Interviewer: What surface of the target does this binder cover?

Designer: The target is a fungal lipase-type domain-containing protein, and the 68-residue minibinder lies across a patch of helices and loops, where aromatic and methionine side chains sit among polar and charged ones.

Interviewer: Here is the target sequence: MNQRILLITGWGGGTKLLNALQQALQQQGHEVVLINIFNALDQSVLQQQVEQAKDFDVICGWSLGGQLASLLVEQIKQQYQQQKVLITLASNPCFVANAEWQTAMSQTTFHNFKQSFEHDAIATLKKFGFMVCQGSATTREDFVHLQSLIQPQNLELLKQGLACLEQLNNVAILNNYAGKQYHIFAQQDFLVSHKVYEKFKNFTAKFLDVELVNGSHGVPVFDFLSLSDKICQYLQKIE

And here is the starting binder: MSVKESLRKMVKSDDLDLEKAEKLIEEWAKKNGMSADEADELFEEFFSFLFSNPTDEQLDKFLDKFDD

Predicted structure:
Amino acid sequence: MNQRILLITGWGGGTKLLNALQQALQQQGHEVVLINIFNALDQSVLQQQVEQAKDFDVICGWSLGGQLASLLVEQIKQQYQQQKVLITLASNPCFVANAEWQTAMSQTTFHNFKQSFEHDAIATLKKFGFMVCQGSATTREDFVHLQSLIQPQNLELLKQGLACLEQLNNVAILNNYAGKQYHIFAQQDFLVSHKVYEKFKNFTAKFLDVELVNGSHGVPVFDFLSLSDKICQYLQKIE
Amino acid sequence: MSVKESLRKMVKSDDLDLEKAEKLIEEWAKKNGMSADEADELFEEFFSFLFSNPTDEQLDKFLDKFDD
């Protein structure tokens, strides 16, 4: 049966990065709408996205997009009593470490990233793109490919995305979500440690599955066929 | 080549390899009597430093911790 999938990209590069994954899922018979990140810290922006997202069966997100997808399924459940299928790709429910969630980027590292971005956004985005590719067997080729897909982004949207990465903590949301949720992590991901995969095994959510695949943080870009097949396998299981 | 020199070369070139850097730091830490957790902390510090836009002098000073 065809699913309607909302697909949310990650921070920094725009939606073209996921065009191939979108097309692969569409070739499997699904309707896929691909969107950029949005400022979930603004309640009117979040509500606007909830109104659009409630008409989908599946909400899927990469990296920051996974945090945004998690917020959407929670809000849809609260407001419309609908349990959407949640899928996250190389995402962390909380990207900045704290006393209760230590499998995340340290506060010092995130502070340094923000300072680097404020000093030179262009250089920082290029370095970030190279970090997305780290851990791949073909890192240099992957980086060239990534750079060919990156689209110029609005500076204010980028700042809003950094604020989301810094402030969002979806750990409790995911642990309490009653709908089906599937989380794919990458073994060689240097931005979202594979230790997050191990922490998810301790969640008490009723319908939560996790999987660890080989590759970098960029697996949704570079291994889109394999991820498309895996996503479709999840969707077949719920039928 | 020393761990310091290897890490400096990685940072200065287009060929940064975080898997190799992690392994080099882990091996150096073991050689110096450090635990796995201490090795992880060293790599995290290196990773954090990469985002600080260091000058060449700042990079060399940071990498001095891998001298022995």
């Amino acid at each position: 049966m065809n699913q309607r999938i909302l697909l949310i990209t990650g921070w920094g590069g725009g939606t073209k990065l996921l065009n191939a994954l979108q097309q692969a899922l569409q070739q499997q018979g699904h309707e896929v709408v691909l969107i950029n990140i949005f400022n979930a810290l603004d309640q009117s922006v979040l509500q606007q996205q909830v109104e659009q997202a409630k008409d989908f069966d599946v909400i899927c997100g990469w990296s920051l997009g996974g945090q945004l997808a998690s917020l959407l399924v929670e809000q849809i459940k609260q407001q419309y009593q609908q349990q959407k299928v949640l899928i996250t790709l190389a995402s962390n429910p909380c990207f900045v470490a704290n006393a209760e969630w230590q499998t995340a980027m340290s506060q010092t590292t995130f502070h340094n990233f923000k300072q680097s971005f404020e000093h030179d956004a262009i250089a920082t985005l290029k370095k970030f793109g190279f970090m997305v590719c780290q851990g791949s067997a073909t890192t240099r080729e992957d980086f060239v490919h990534l750079q060919s897909l990156i689209q110029p982004q609005n500076l204010e949207l980028l700042k809003q995305g950094l604020a989301c990465l810094e402030q969002l903590n979806n750990v409790a949301i995911l642990n309490n979500y009653a709908g089906k949720q599937y989380h794919i992590f990458a073994q060689q991901d240097f931005l979202v440690s594979h230790k997050v995969y191990e922490k998810f095994k301790n969640f008490t959510a009723k319908f939560l599955d996790v999987e660890l695949v080989n590759g970098s943080h960029g697996v949704p870009v570079f291994d889109f066929l394999s991820l498309s097949d895996k996503i479709c396998q999840y969707l077949q299981k719920i039928e | 080549m020393s761990v310091k020199e290897s890490l400096r070369k990685m940072v200065k070139s287009d060929d940064l390899d975080l898997e190799k850097a992690e392994k080099l730091i882990e091996e150096w830490a073991k050689k110096n009597g450090m635990s796995a957790d201490e090795a992880d902390e060293l790599f995290e510090e290196f990773f954090s430093f990469l985002f600080s836009n260091p000058t060449d002098e700042q990079l060399d000073k940071f990498l001095d911790k891998f001298d022995d």

What kind of evidence are we discussing?

Designer: Every structure and outcome here is a computed prediction, untested at the bench.

Interviewer: The first candidate is Phe47Ile, in the binder's third helix. What does that phenylalanine touch?

Designer: It rests against target Thr109. With isoleucine, predicted affinity falls sharply, and no reliable bound arrangement emerges. A shorter, branched side chain probably cannot replace the ring's broad face.

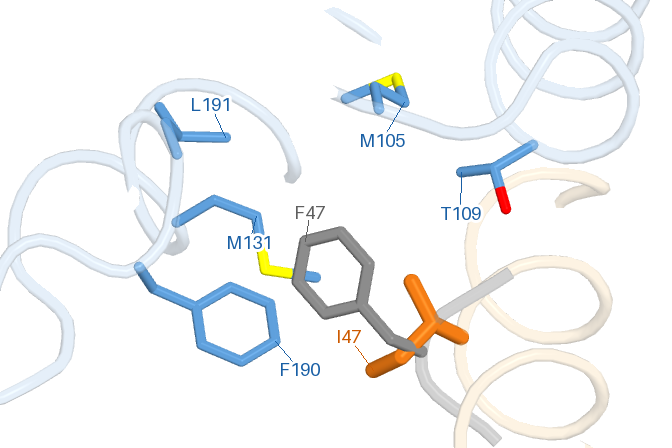
Phe47Ile, with the old side chain gray, the new one orange and target residues, including Thr109, Met131 and Phe190, blue. In every panel, a dashed line is a polar contact in that particular model; the text follows the consensus of the predictions, so the two can differ.

Interviewer: What about Glu45Gln, in the same helix?

Designer: Glu45 has no persistent contact with the target. The candidate outperforms the start in silico and becomes the current lead. Glutamine finds no steady partner either, so contacts don't explain the gain, though shedding negative charge may help this acidic binder.

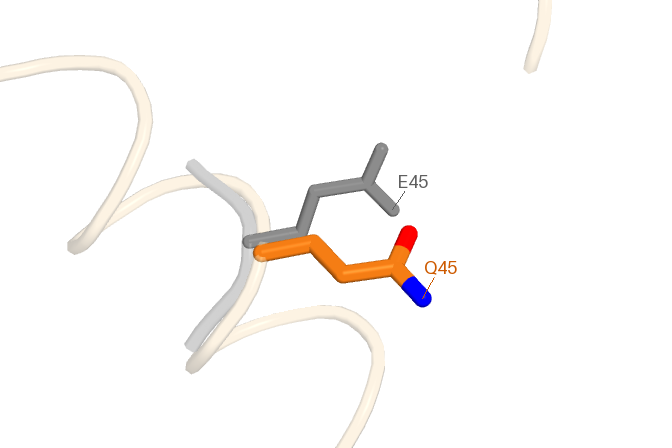
Glu45Gln, with no target residue near enough to draw.

Interviewer: And adding Phe43Leu to that?

Designer: Phe43, also in the third helix, leans on Phe190 in a target loop. This candidate ranks far lower, and its placement becomes uncertain. Leucine is still hydrophobic, so the ring's size or aromatic character may be what counts.

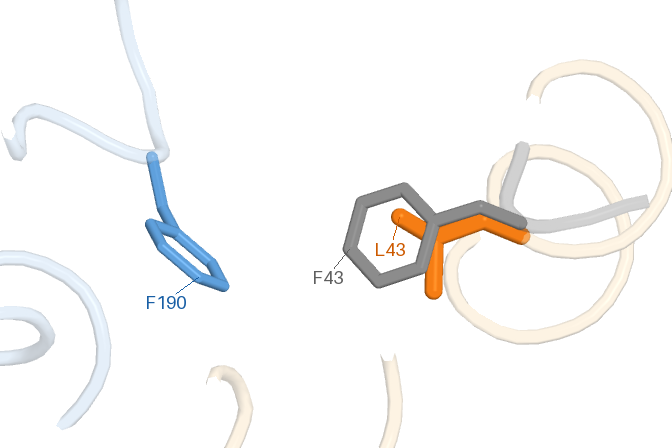
Phe43Leu beside target Phe190.

Interviewer: How does Leu18Thr fare, in the second helix?

Designer: Leu18 nestles against target Gln134 and Phe190, and its backbone hydrogen-bonds to that glutamine. The mutant underperforms badly in silico. It has no dependable docked position, perhaps because threonine is too short and polar to cover the target's ring.

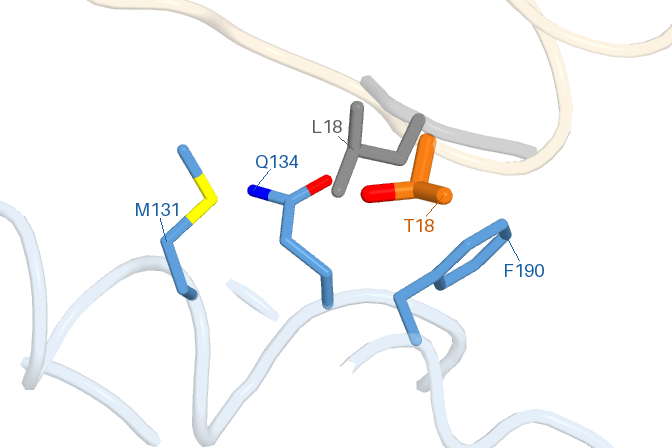
Leu18Thr laid onto the earlier design's pose, with target Met131, Gln134 and Phe190.

Interviewer: What happens with Ser52His?

Designer: Ser52, at the end of the third helix, only grazes target Asn112. Predicted affinity falls steeply. Histidine presses against that asparagine, while the backbone hydrogen bond between it and binder Ser48 disappears. The added bulk may disturb a more useful interaction.

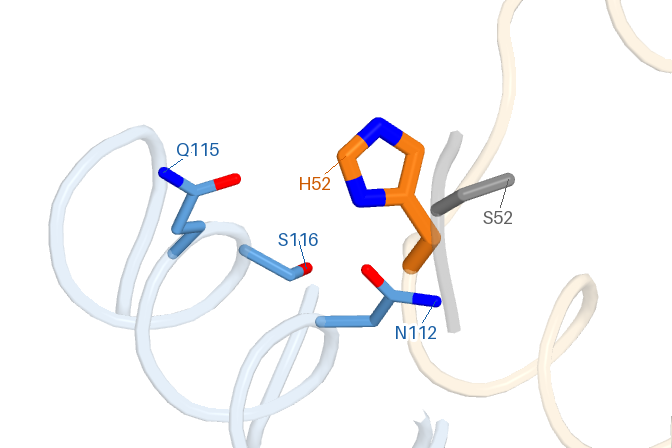
Ser52His with target Asn112, Gln115 and Ser116.

Interviewer: Asp40Arg reverses a charge. What is its partner?

Designer: Asp40, in the third helix, forms a salt bridge with target Lys195. The reversal ranks much lower than the current lead. No trustworthy complex is predicted, plausibly because an attraction becomes a repulsion between positive charges.

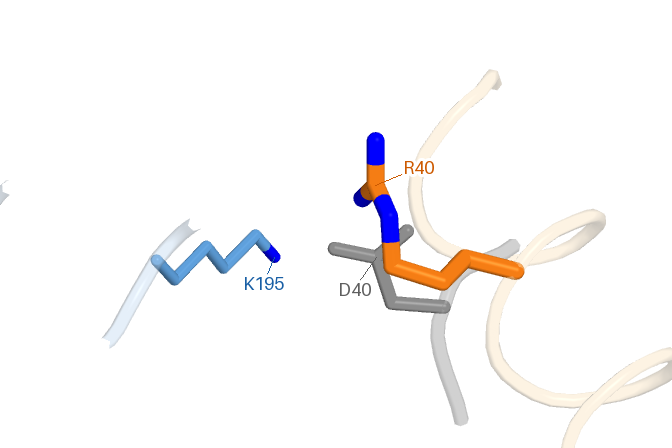
Asp40Arg beside target Lys195.

Interviewer: And Ser48Tyr, further along that helix?

Designer: Ser48 sits against target Thr109 and hydrogen-bonds to both it and Asn112. Tyrosine brings a large fall in predicted affinity, leaving the binding geometry unresolved. Its hydroxyl rides on a long ring that probably cannot fit where serine does.

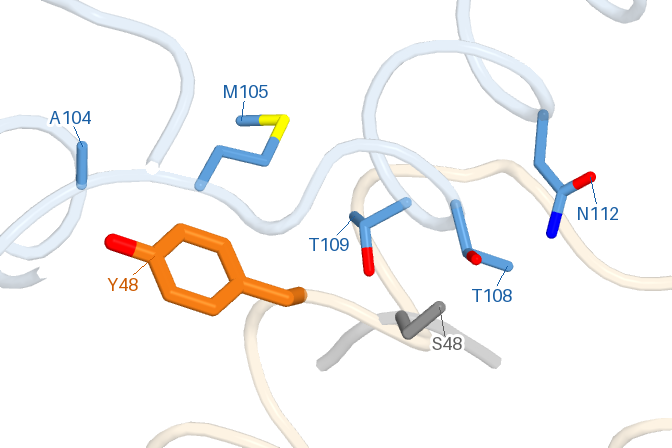
Ser48Tyr with target residues including Thr108, Thr109 and Asn112.

Interviewer: What does Phe51Trp do?

Designer: Phe51, late in the third helix, contacts target Thr109, Asn112, Phe113 and Met131. Tryptophan ranks higher, making Glu45Gln/Phe51Trp the current lead. On the target it leaves Thr109, keeps the others and reaches Lys127 and Phe128, while binder Phe47 gains contact with target Met131. The larger ring seems to fill this largely hydrophobic hollow more completely.

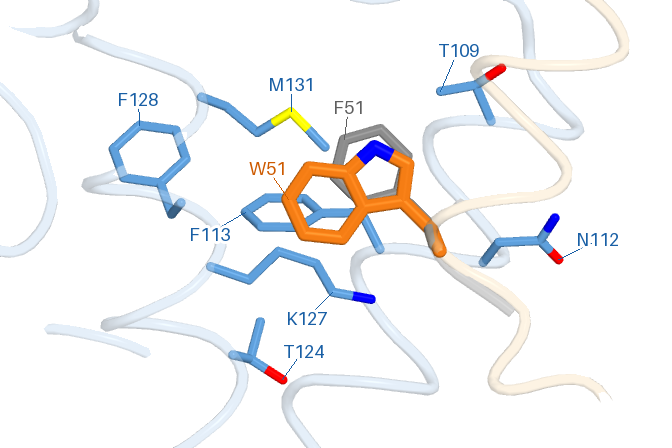
Phe51Trp with target residues including Phe113, Lys127, Phe128 and Met131.

Interviewer: Next door, what about Leu50Ala?

Designer: Leu50 lies against target Met131 and makes a backbone hydrogen bond to target Lys127. In silico, alanine underperforms by a wide margin. That bond survives, but the methionine contact goes, and target Asn112 loses both its backbone bond with binder Ser48 and its packing with binder Trp51. Leucine may help seat this whole stretch of helix.

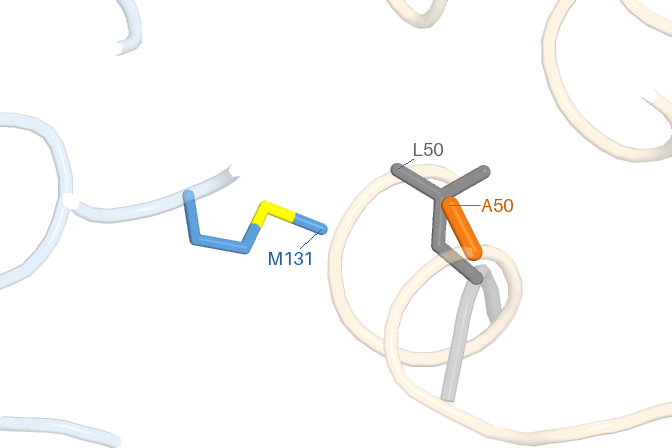
Leu50Ala beside target Met131.

Interviewer: How about Glu44Ser?

Designer: In the current lead, this third-helix glutamate hydrogen-bonds to target Ser106 and Thr109 and rests on the former. The candidate ranks lower. Serine merely brushes those residues, and binder Phe47 loses target Met131. The shorter side chain presumably cannot span the gap.

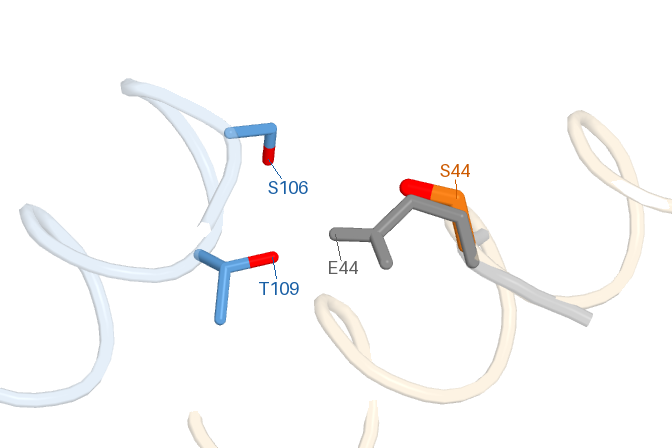
Glu44Ser with target Ser106 and Thr109.

Interviewer: And Glu19Gln, back in the second helix?

Designer: Glu19 lies alongside target Phe190. Predicted affinity rises, so the current lead is now Glu19Gln/Glu45Gln/Phe51Trp. Glutamine keeps the same contact, which leaves the cause open. A neutral amide may be easier to place beside an aromatic ring than a charged carboxylate.

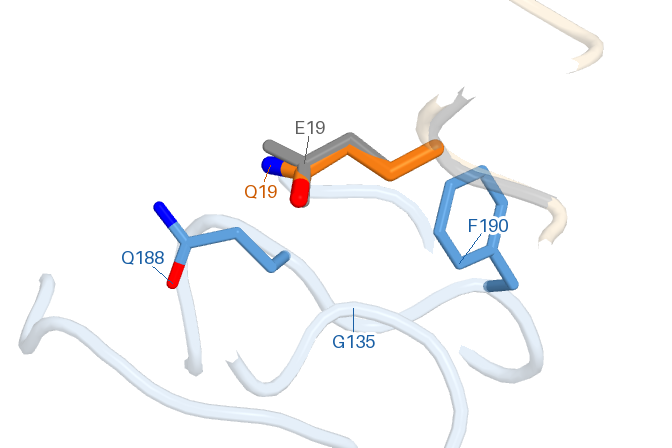
Glu19Gln with target Gly135, Gln188 and Phe190.

Interviewer: What comes of Asp15Trp?

Designer: Asp15, in the loop before the second helix, makes a salt bridge with target Arg140. The ranking is essentially unchanged, and the current lead stays. Tryptophan lies against target Phe130 and Arg140, but the bridge is gone, binder Asp14 loses its backbone bond to that arginine, and binder Leu50 loses target Met131. Gains and losses appear to cancel.

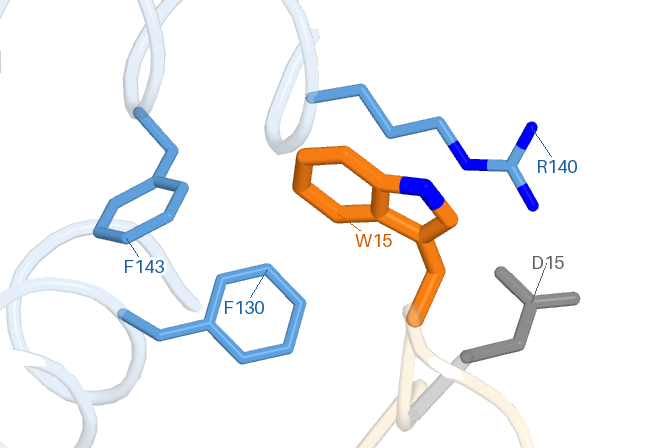
Asp15Trp with target Phe130, Arg140 and Phe143.

Interviewer: Returning to position 51, how does Trp51Leu compare?

Designer: Trp51 touches target Asn112, Phe113, Lys127, Phe128 and Met131. With leucine, predicted affinity falls a long way. Of those partners only Phe113 remains; binder Phe47 also loses target Met131, and binder Ser48 its backbone bond to target Asn112. Leucine looks too small for the space.

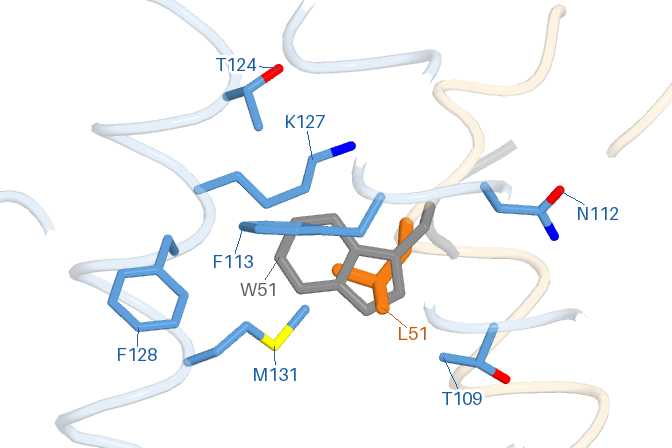
Trp51Leu with target residues including Asn112, Phe113, Phe128 and Met131.

Interviewer: And Trp51Tyr?

Designer: It replaces the same tryptophan, wedged between the target's Phe113 and Phe128 regions, and ranks far lower. Tyrosine touches target Thr109, Asn112, Phe113 and Met131, as the original phenylalanine does, but misses Lys127 and Phe128. Aromatic character alone seems insufficient, and burying the hydroxyl may carry an extra cost.

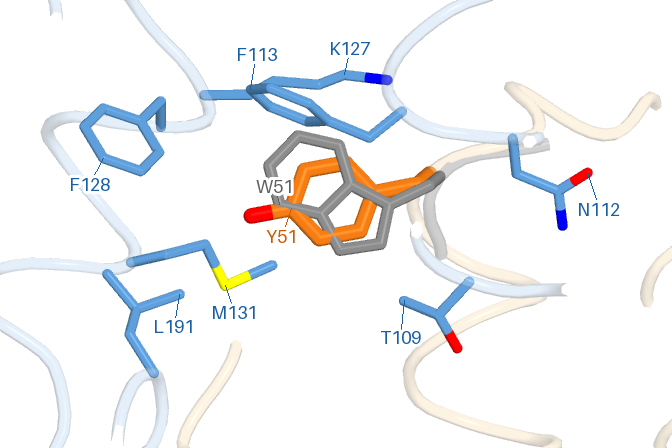
Trp51Tyr with target residues including Thr109, Asn112, Phe113 and Met131.

Interviewer: Where does Phe47Lys land?

Designer: Phe47 now covers target Thr109 and Met131. Lysine underperforms heavily in silico. It shifts to target Phe190, lying against it and hydrogen-bonding to its backbone. Binder Trp51 picks up target Thr109, but binder Leu16 loses target Met131, and binder Glu44 loses its bonds to target Ser106 and Thr109. Together with isoleucine, this suggests that the site needs a broad nonpolar ring.

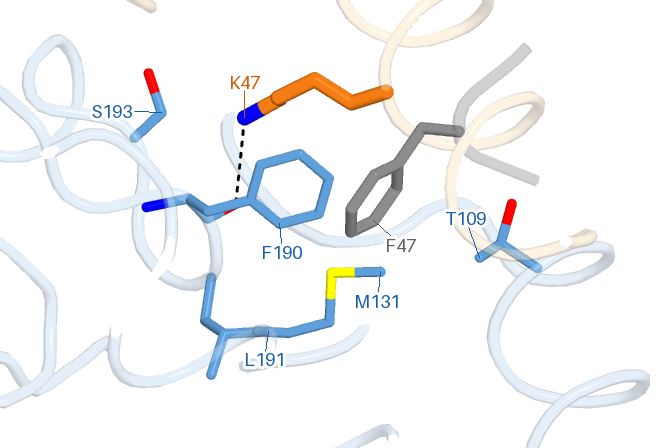
Phe47Lys with target residues including Thr109, Met131 and Phe190.

Interviewer: What about Phe43Val?

Designer: That removes the binder ring resting on target Phe190. Predicted affinity falls drastically, with no convincing bound model. Valine has even less reach than leucine, and its branching near the backbone is generally unfavorable in helices; either could contribute.

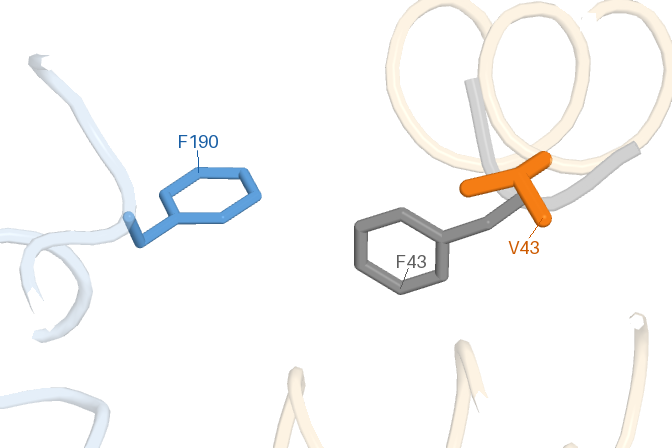
Phe43Val beside target Phe190.

Interviewer: And Phe43Leu, this time on the current lead?

Designer: Phe43 still has target Phe190 as its partner. Again leucine ranks far lower, and the binder cannot be placed with confidence. The mutations gained in between apparently do not make up for losing this aromatic pairing.

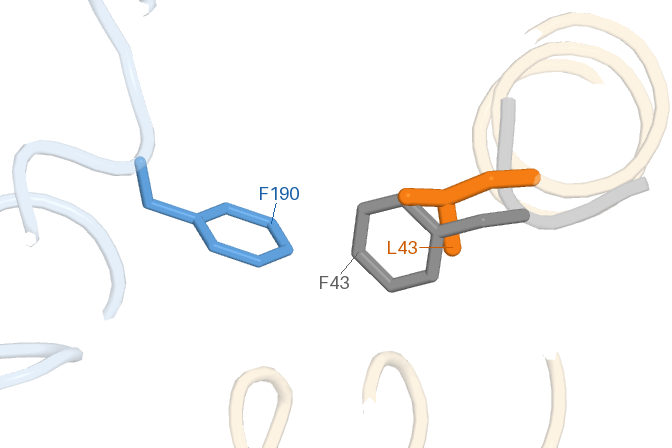
Phe43Leu with target Phe190 alongside.

Interviewer: How does Ser48Thr do?

Designer: Ser48 hydrogen-bonds to target Thr109 and Asn112, with a backbone bond to the latter too. Threonine underperforms in silico. It keeps the Thr109 contacts and the backbone bond and now touches target Thr108, but its side chain no longer bonds to Asn112. Considering tyrosine as well, there seems little room here, even for an extra methyl group.

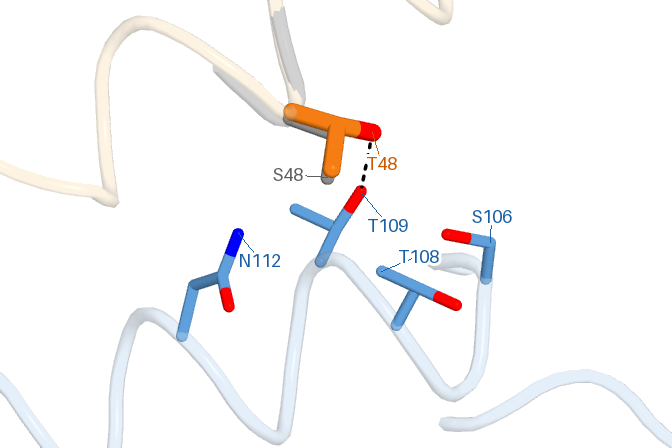
Ser48Thr with target Ser106, Thr108, Thr109 and Asn112.

Interviewer: Which design comes out best overall?

Designer: Glu19Gln/Glu45Gln/Phe51Trp, which ranks far higher than the start and has a confidently predicted interface. Its sequence is: MSVKESLRKMVKSDDLDLQKAEKLIEEWAKKNGMSADEADELFEQFFSFLWSNPTDEQLDKFLDKFDD

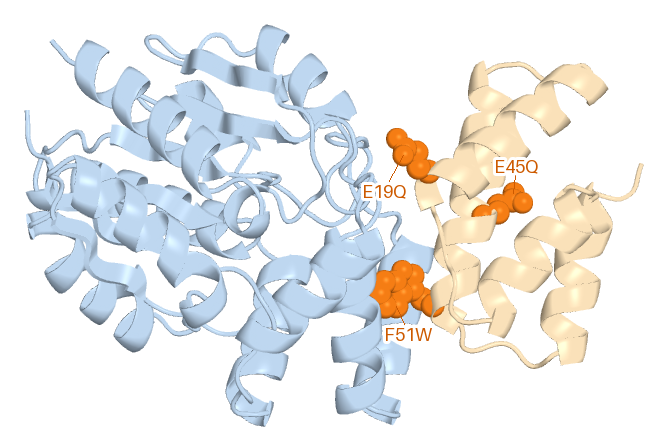
The whole final complex, target pale blue and binder pale orange, with the side chains changed by Glu19Gln/Glu45Gln/Phe51Trp as orange spheres.

Interviewer: So what does this target want from a binder?

Designer: The predictions favor a hydrophobic core built on the binder's third helix. That means tryptophan at 51, reaching target Phe113, Lys127 and Phe128; phenylalanine at 47 and leucine at 50 over target Met131; and phenylalanine at 43, joined by the second helix's Leu18, against target Phe190.

Around that core they favor polar side chains of matching size and charge: a small serine at binder position 48 for target Thr109 and Asn112, a long glutamate at 44 for target Ser106 and Thr109, and aspartate at 40 facing target Lys195. Glutamine is preferred to glutamate at binder positions 19 and 45, while 15 accepts either aspartate or tryptophan.

They argue against shrinking the hydrophobic anchors or making them polar, adding bulk at binder positions 48 or 52, and placing a positive charge opposite target Lys195. Any new contact should be weighed against the neighboring ones it displaces.